Biochemist: How does our starting nanobody sit on its target, a DUF1858 domain-containing protein?

Target: MKEVDLKKSVHDLTETYPELIGILKELGFLGVANGVMRNTVGRVTTIPQGAQKMGKDLGEVIKILEASGFQIKP

Starting binder: QLQLVESGGGLVQAGGSLRLSCTASGSADYGGWFRQGPGKEREFVASIDLDLGNTYYVDSVKGRFTISRDNAKNTLYLQMNSLKSEDTAVYYCAAKGGFRGPGFEHWGKGTRVTVSS

The two are predicted to dock like this:
Amino acid sequence: MKEVDLKKSVHDLTETYPELIGILKELGFLGVANGVMRNTVGRVTTIPQGAQKMGKDLGEVIKILEASGFQIKP
Amino acid sequence: QLQLVESGGGLVQAGGSLRLSCTASGSADYGGWFRQGPGKEREFVASIDLDLGNTYYVDSVKGRFTISRDNAKNTLYLQMNSLKSEDTAVYYCAAKGGFRGPGFEHWGKGTRVTVSS
């Protein structure tokens, strides 16, 4: 079972599920493709926080993650 | 063009403390400290989300170093306590102006920290 805990950092999520890198990049998290950024900014960023910074609706982000086979832990 | 100027480096005995400052010419979304020791590659030390205040530290400095900011002064700090000889390095502050960019775009020239035993 693939689970996204929304309280975890982008770094931790993409370490557990490398396929999230591509998915998050398509959602507008462009720095996630850069390993340095995953290890620096990605450690202080969660998916809800990144969505807020982009002005993107978190509900839409969640739907895309669910459509990609992830269960969401709020 | 965001300008970053570090200060606060110097010579300190092991076990001592130093506070580094990094003054920016404007605001940024993320700040970070990196360091480069003699004969080593530059390494990440700590990062902060300048809006939300979230911080992260590499294991080698966790519990000893504290990153913080004063957004009214566009200033980033690194409080370094319990310093060790292996902390000897040139310390660089870095800033990222927007969430979307590929990396830290802005870098200071560095401030030298020497920890003597």

Structural biologist: Numbering sequentially along each chain, binder Tyr30, Lys96 and Phe104 cover a helical target patch spanning Met37, Thr40, Val41 and Val44. Binder Phe99 lies between target Phe29 and Met54, and binder Asp49 forms a salt bridge with target Lys53. All structures and binding outcomes here are computed, not measured.

Biochemist: What does the first step, S47L, N54S, F99W and F104Y, do?

Structural biologist: Besides those phenylalanines, it replaces Ser47 and Asn54, which hydrogen-bond to the target backbone at Thr40 and Val44. Predicted binding is improved, and all four changes carry forward. Leu47 covers target Thr40, Val41 and Val44, Ser54 touches Val44, and Tyr104 hydrogen-bonds to Thr40. Trp99 reaches target Val32, Met37 and Val41, pairing its backbone with Leu30 and Gly31. Broader burial probably helps, though no change is isolated.

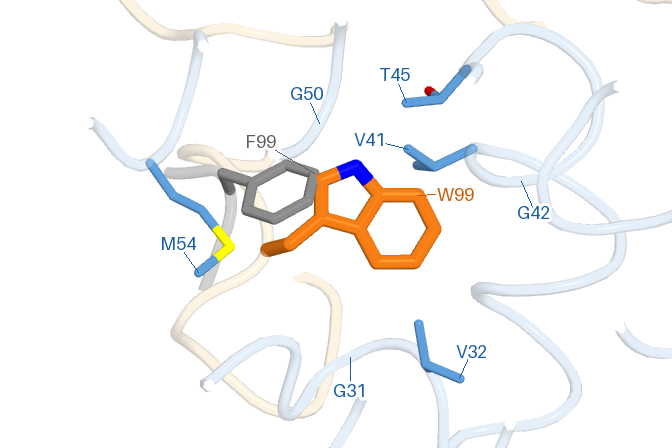
F99W, old side chain gray and new orange, with target residues including Gly31, Val41 and Met54 in blue. These views use one predicted model apiece and draw its polar contacts as dashes; the description keeps to bonds found in a majority of the models.

Biochemist: What about K96Y, W99V and G101I on that design?

Structural biologist: Lys96 touches target Met37, Trp99 spans the target's loop and helices, and Gly101 pairs backbones with target Gly31. The variant underperforms in silico. Tyr96 adds target Val41, but Val99 keeps only Met54 and the backbone bonds to Gly31 disappear, which likely outweighs that gain.

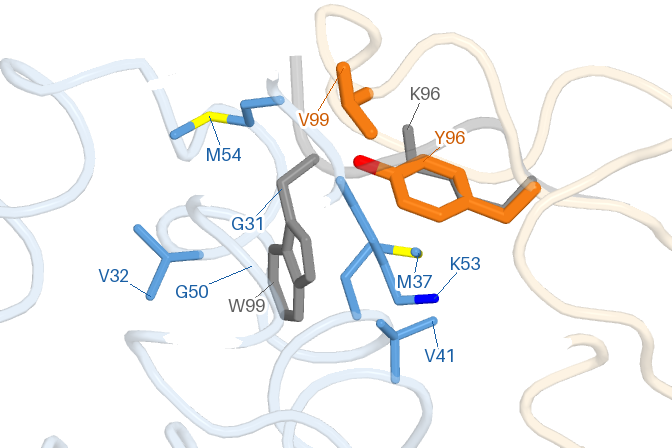
W99V and K96Y with target Gly31, Met37, Val41 and Met54.

Biochemist: And Y56S with W99L?

Structural biologist: Tyr56 lies against target Arg43 and hydrogen-bonds to it, while Trp99 holds the target's Gly31 loop. Predicted binding is greatly reduced. Ser56 hardly reaches Arg43, and Leu99 sits by target Gly50, Lys53 and Met54, away from the loop. Both replacements may be too small.

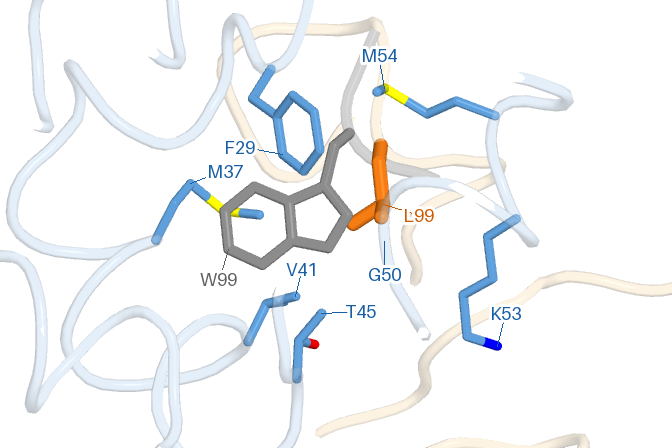
W99L with target Phe29, Gly50, Lys53 and Met54.

Biochemist: How do K96V, G101S and P102D fare?

Structural biologist: Lys96 contacts target Met37, while Gly101 and Pro102 bond through their backbones to target Gly31 and Asn34. This variant is predicted to bind more tightly and becomes the best design so far. The replacements keep those interactions, and a little packing is lost elsewhere, so the contacts don't explain the gain.

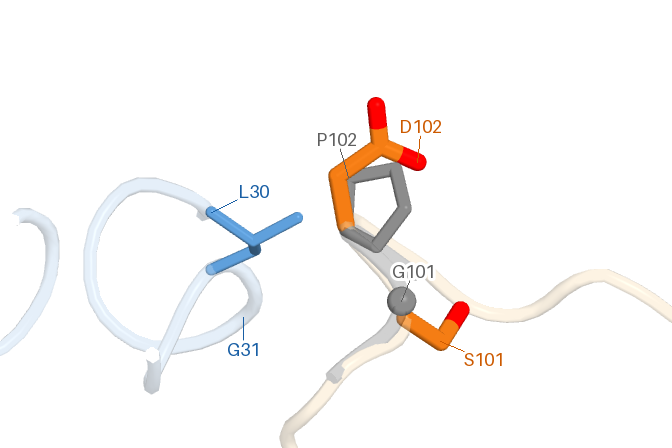
P102D and G101S beside target Leu30 and Gly31.

Biochemist: What if W99F, S101G and D102P restore the starting residues there?

Structural biologist: The outgoing residues make backbone bonds to target Leu30, Gly31 and Asn34. Predicted binding is essentially unchanged, so the previous design stays. Those bonds survive, and Phe99 occupies much the same site as tryptophan, suggesting either aromatic ring can serve.

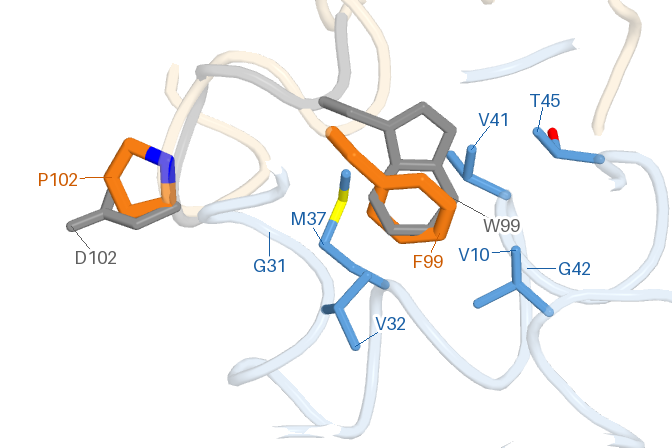
W99F and D102P with target Val10, Gly31, Met37 and Val41.

Biochemist: Next, D29E, L47S, V96Q and D102I?

Structural biologist: Asp29 grazes target Lys53, Leu47 covers the target helix around Val41, and Val96 and Asp102 meet target Met37 and Asn34. These changes are expected to hurt badly. Ser47 trades its packing for a bond to target Thr40's backbone, Gln96 brings a polar group against Met37 and Val41, and Ile102 keeps the backbone bond. Poorer nonpolar coverage may contribute.

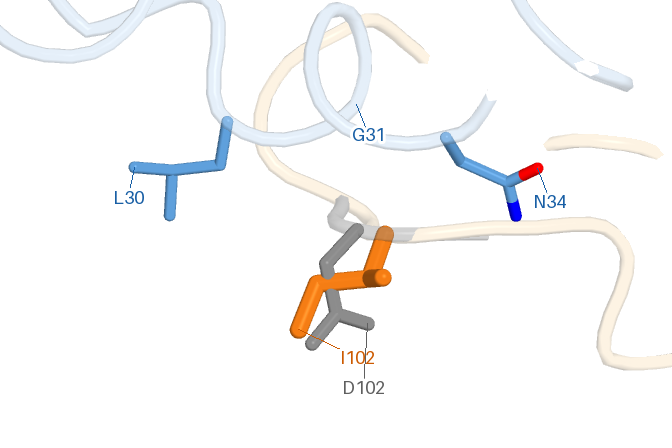
D102I near target Leu30, Gly31 and Asn34.

Biochemist: What happens with L47T and Y56W?

Structural biologist: Leu47 touches target Thr40, Val41 and Val44, and Tyr56 bonds to target Arg43. The pair outperforms the best design so far in silico and is kept. Thr47 retains only Val44, while Trp56 rests against Arg43 without the hydrogen bond. A broader ring may suit arginine's flat, charged group, but either change could be responsible.

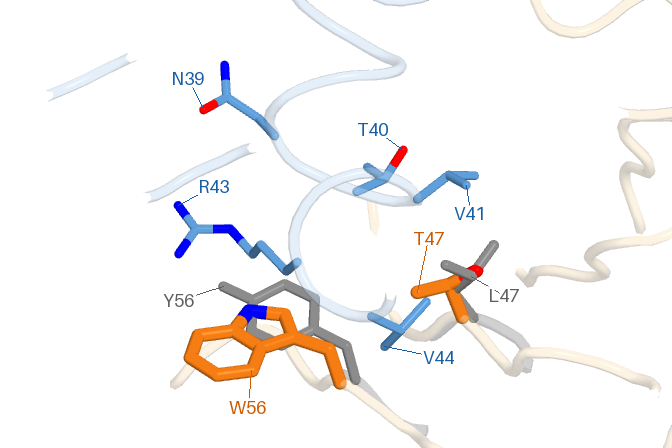
L47T and Y56W with target Thr40, Arg43 and Val44.

Biochemist: And from there, Y30I, S54Y and R100Y?

Structural biologist: Tyr30 contacts target Val41, Val44 and Lys53 and hydrogen-bonds to Thr45. Ser54 touches target Val44, and Arg100 bonds to target Met54's backbone. The variant is predicted to bind far more weakly. Tyr54 adds target Gln49, but Ile30 keeps only Val41, Tyr100 makes little contact, and binder Asp51 loses its salt bridge to target Lys53. Those losses probably dominate.

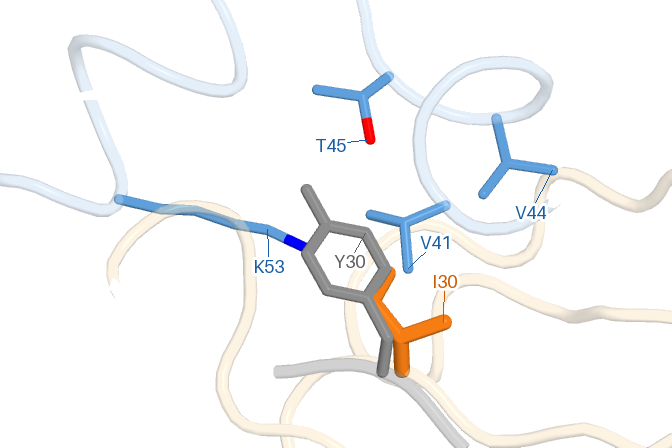
Y30I with target Val41, Val44, Thr45 and Lys53.

Biochemist: How about T47W, L52Y, W56V and R100F?

Structural biologist: The old residues touch target Val44, Gln49, Arg43 and Met54, respectively. Predicted binding falls sharply. Each replacement still finds contacts, but Phe100 cannot make arginine's hydrogen bond, and binder Trp99 loses one to target Thr45. The new packing apparently fails to compensate.

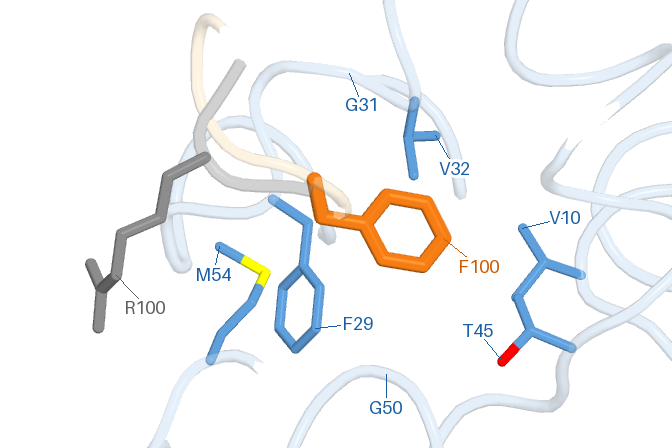
R100F with target Phe29, Thr45 and Met54.

Biochemist: What do W99V, S101I and G103F do?

Structural biologist: Trp99 and Ser101 hold the target's Gly31 loop, while Gly103 skims target Asn34 and Met37. This combination underperforms severely in silico. Val99 has no stable contact, Ile101 swaps the loop for target Met54, and Phe103 adds little. Losing the aromatic anchor is a plausible cause.

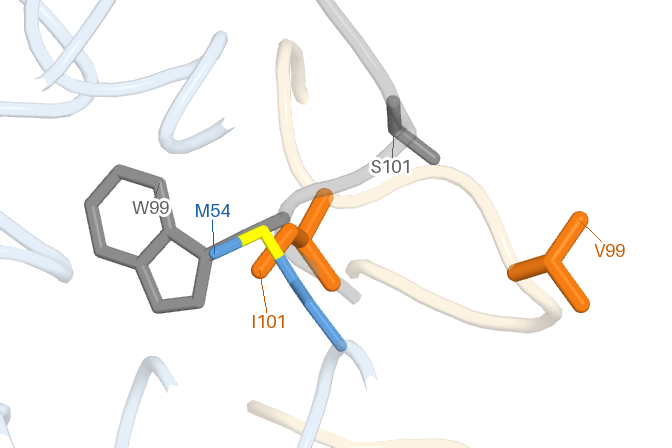
W99V and S101I near target Met54, with the old binder laid onto the new pose.

Biochemist: And Y30W, W99V, S101N and Y104T?

Structural biologist: Tyr30, Trp99 and Tyr104 all touch target Val41, and Ser101 bonds to target Gly31. Predicted binding is much reduced. The binder cannot be placed reliably, so its new contacts are unknown. Altering three interface aromatics together may remove too much support.

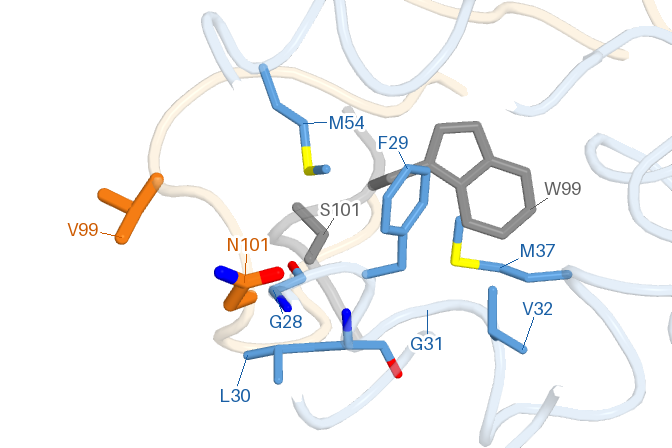
W99V and S101N laid onto the earlier design's pose, with target Phe29, Gly31 and Met37.

Biochemist: What of Y30Q, T47M and S54G?

Structural biologist: All three old residues meet target Val44, with Tyr30 also bonding to target Thr45. The step is expected to hurt. Met47 adds target Thr40, but Gln30 retains only Val41 and Gly54 scarcely reaches Val44. Thinner coverage of this helix is the likely cost.

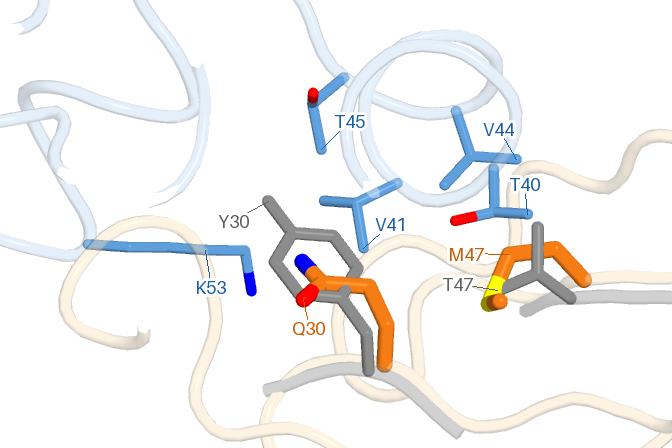
Y30Q and T47M with target Thr40, Val41, Val44 and Thr45.

Biochemist: Then W56Y, G98I and S101V?

Structural biologist: Trp56 rests on target Arg43, Gly98 brushes target Met37, and Ser101 bonds to target Gly31. Much weaker binding is predicted. Tyr56 regains its bond to Arg43, but Ile98 finds no steady partner and Val101 loses the backbone bond. Branched side chains may distort this binder loop.

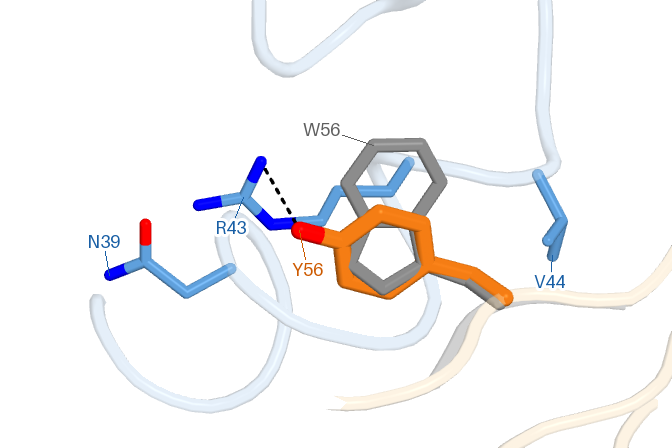
W56Y with target Asn39, Arg43 and Val44.

Biochemist: How do D29Y, R100K, S101G and Y104L compare?

Structural biologist: Asp29 touches target Lys53, while Arg100, Ser101 and Tyr104 hydrogen-bond to target Met54, Gly31 and Thr40. The variant underperforms by a wide margin in silico. Those bonds vanish, and Leu104 keeps only target Val36 and Met37. Glycine at binder position 101 supported the Gly31 bond earlier, so its loss probably depends on the accompanying changes.

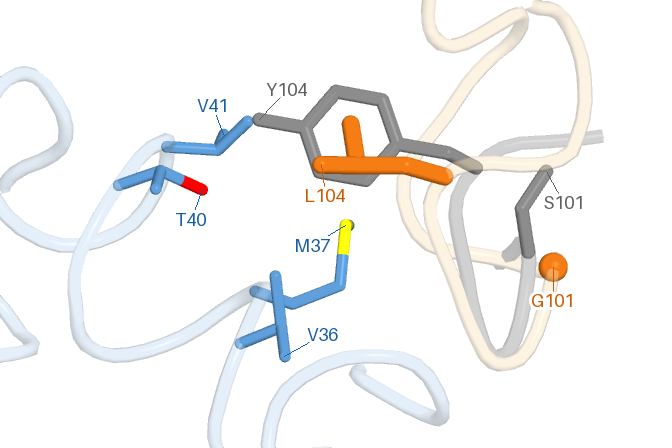
Y104L and S101G with target Val36, Met37, Thr40 and Val41.

Biochemist: What about T47I, W56Q, R100F and Y104L?

Structural biologist: Thr47, Trp56 and Tyr104 line the target from Val36 to Val44, and Arg100 bonds to target Met54. Predicted binding is strongly reduced. Ile47 adds target Thr40 and Gln56 still meets Arg43, but Phe100 lacks the hydrogen bond and Leu104 has no lasting contact. Both losses plausibly matter.

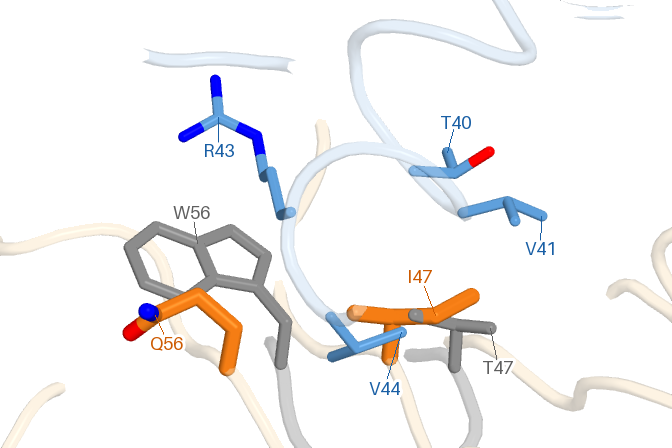
T47I and W56Q with target Thr40, Arg43 and Val44.

Biochemist: And Y30R, D49N, D51K and R100E?

Structural biologist: Tyr30 touches target Lys53, both aspartates form salt bridges with it, and Arg100 meets target Met54. This is expected to hurt greatly, and no dependable arrangement emerges. Removing the acids and placing positive charges near that lysine would likely turn attraction into repulsion.

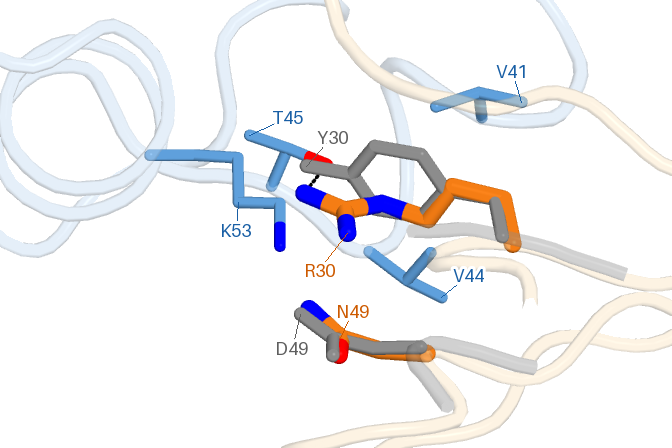
Y30R and D49N with target Val44, Thr45 and Lys53.

Biochemist: What follows from D29W, T55M and G103F?

Structural biologist: Asp29 contacts target Lys53, Thr55 grazes target Val44, and Gly103 lies near target Asn34. The design is predicted to bind much more weakly. Trp29 adds target Met54 and Phe103 presses against Asn34 and Val36. However, binder Asp51 loses its salt bridge, and Trp99 loses target Met37 and its bond to Thr45. Added bulk may displace better interactions.

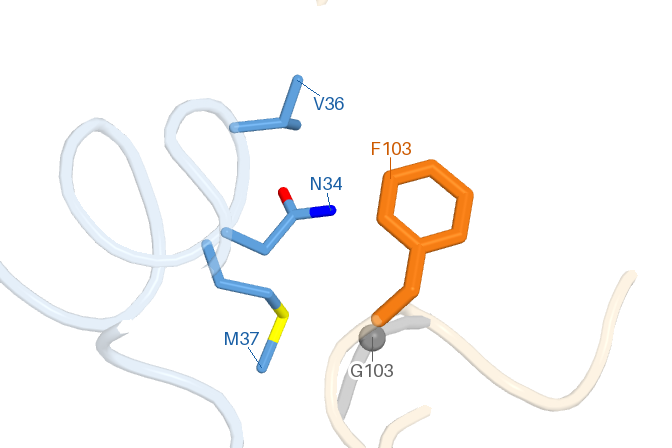
G103F with target Asn34, Val36 and Met37.

Biochemist: And W99K with Y104V?

Structural biologist: Both old rings lie against target Met37 and Val41. Predicted binding drops steeply, with no trustworthy pose to read contacts from. Lysine's charge probably suits this largely nonpolar site poorly, and valine lacks tyrosine's reach and hydroxyl.

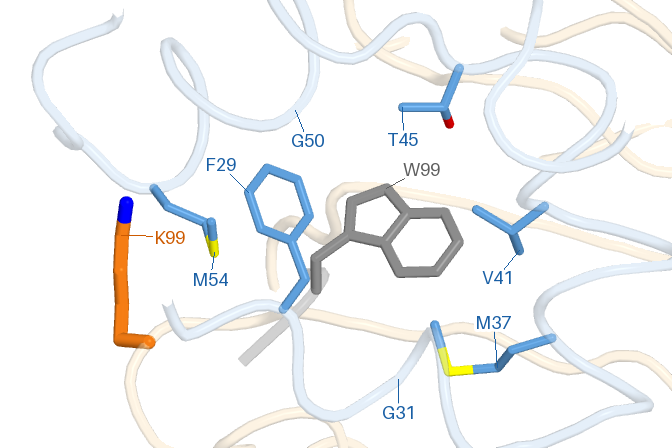
W99K laid onto the earlier design's pose, with target Phe29, Met37, Val41 and Met54.

Biochemist: Which design comes out best overall?

Structural biologist: The one produced by the L47T and Y56W step. It carries S47T, N54S, Y56W, K96V, F99W, G101S, P102D and F104Y relative to the start, which it far outperforms in silico.

Final binder: QLQLVESGGGLVQAGGSLRLSCTASGSADYGGWFRQGPGKEREFVATIDLDLGSTWYVDSVKGRFTISRDNAKNTLYLQMNSLKSEDTAVYYCAAVGGWRSDGYEHWGKGTRVTVSS

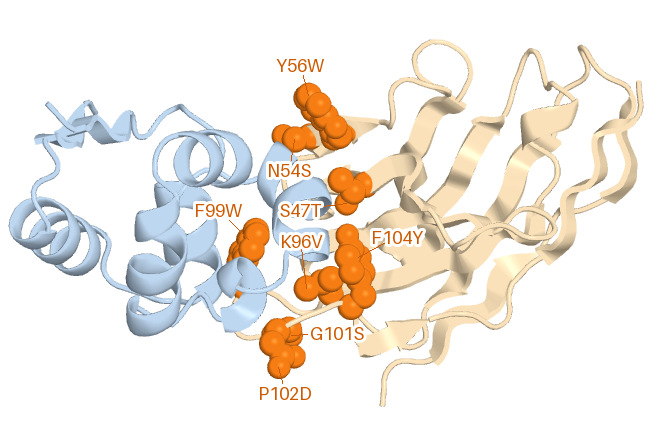
The final complex, target pale blue and binder pale orange, with side chains that differ from the start as orange spheres.

Biochemist: So what does this target want from a binder?

Structural biologist: The predictions favor aromatic coverage around target Met37, Val41 and Val44: tryptophan or phenylalanine at binder position 99, and tyrosines at 30 and 104 that also hydrogen-bond to target Thr45 and Thr40. They favor a binder loop whose backbone meets target Leu30, Gly31 and Asn34, with glycine or serine at 101. Around that core, binder Asp49 and Asp51 pair with target Lys53, binder Arg100 bonds to target Met54, and an aromatic at 56 covers target Arg43.

Since the changes came in groups, individual preferences remain inferences. Still, the predictions argue against aliphatic or charged residues at binder position 99, smaller residues at 30 or 104, bulk at 98 or 103, and positive charge facing target Lys53.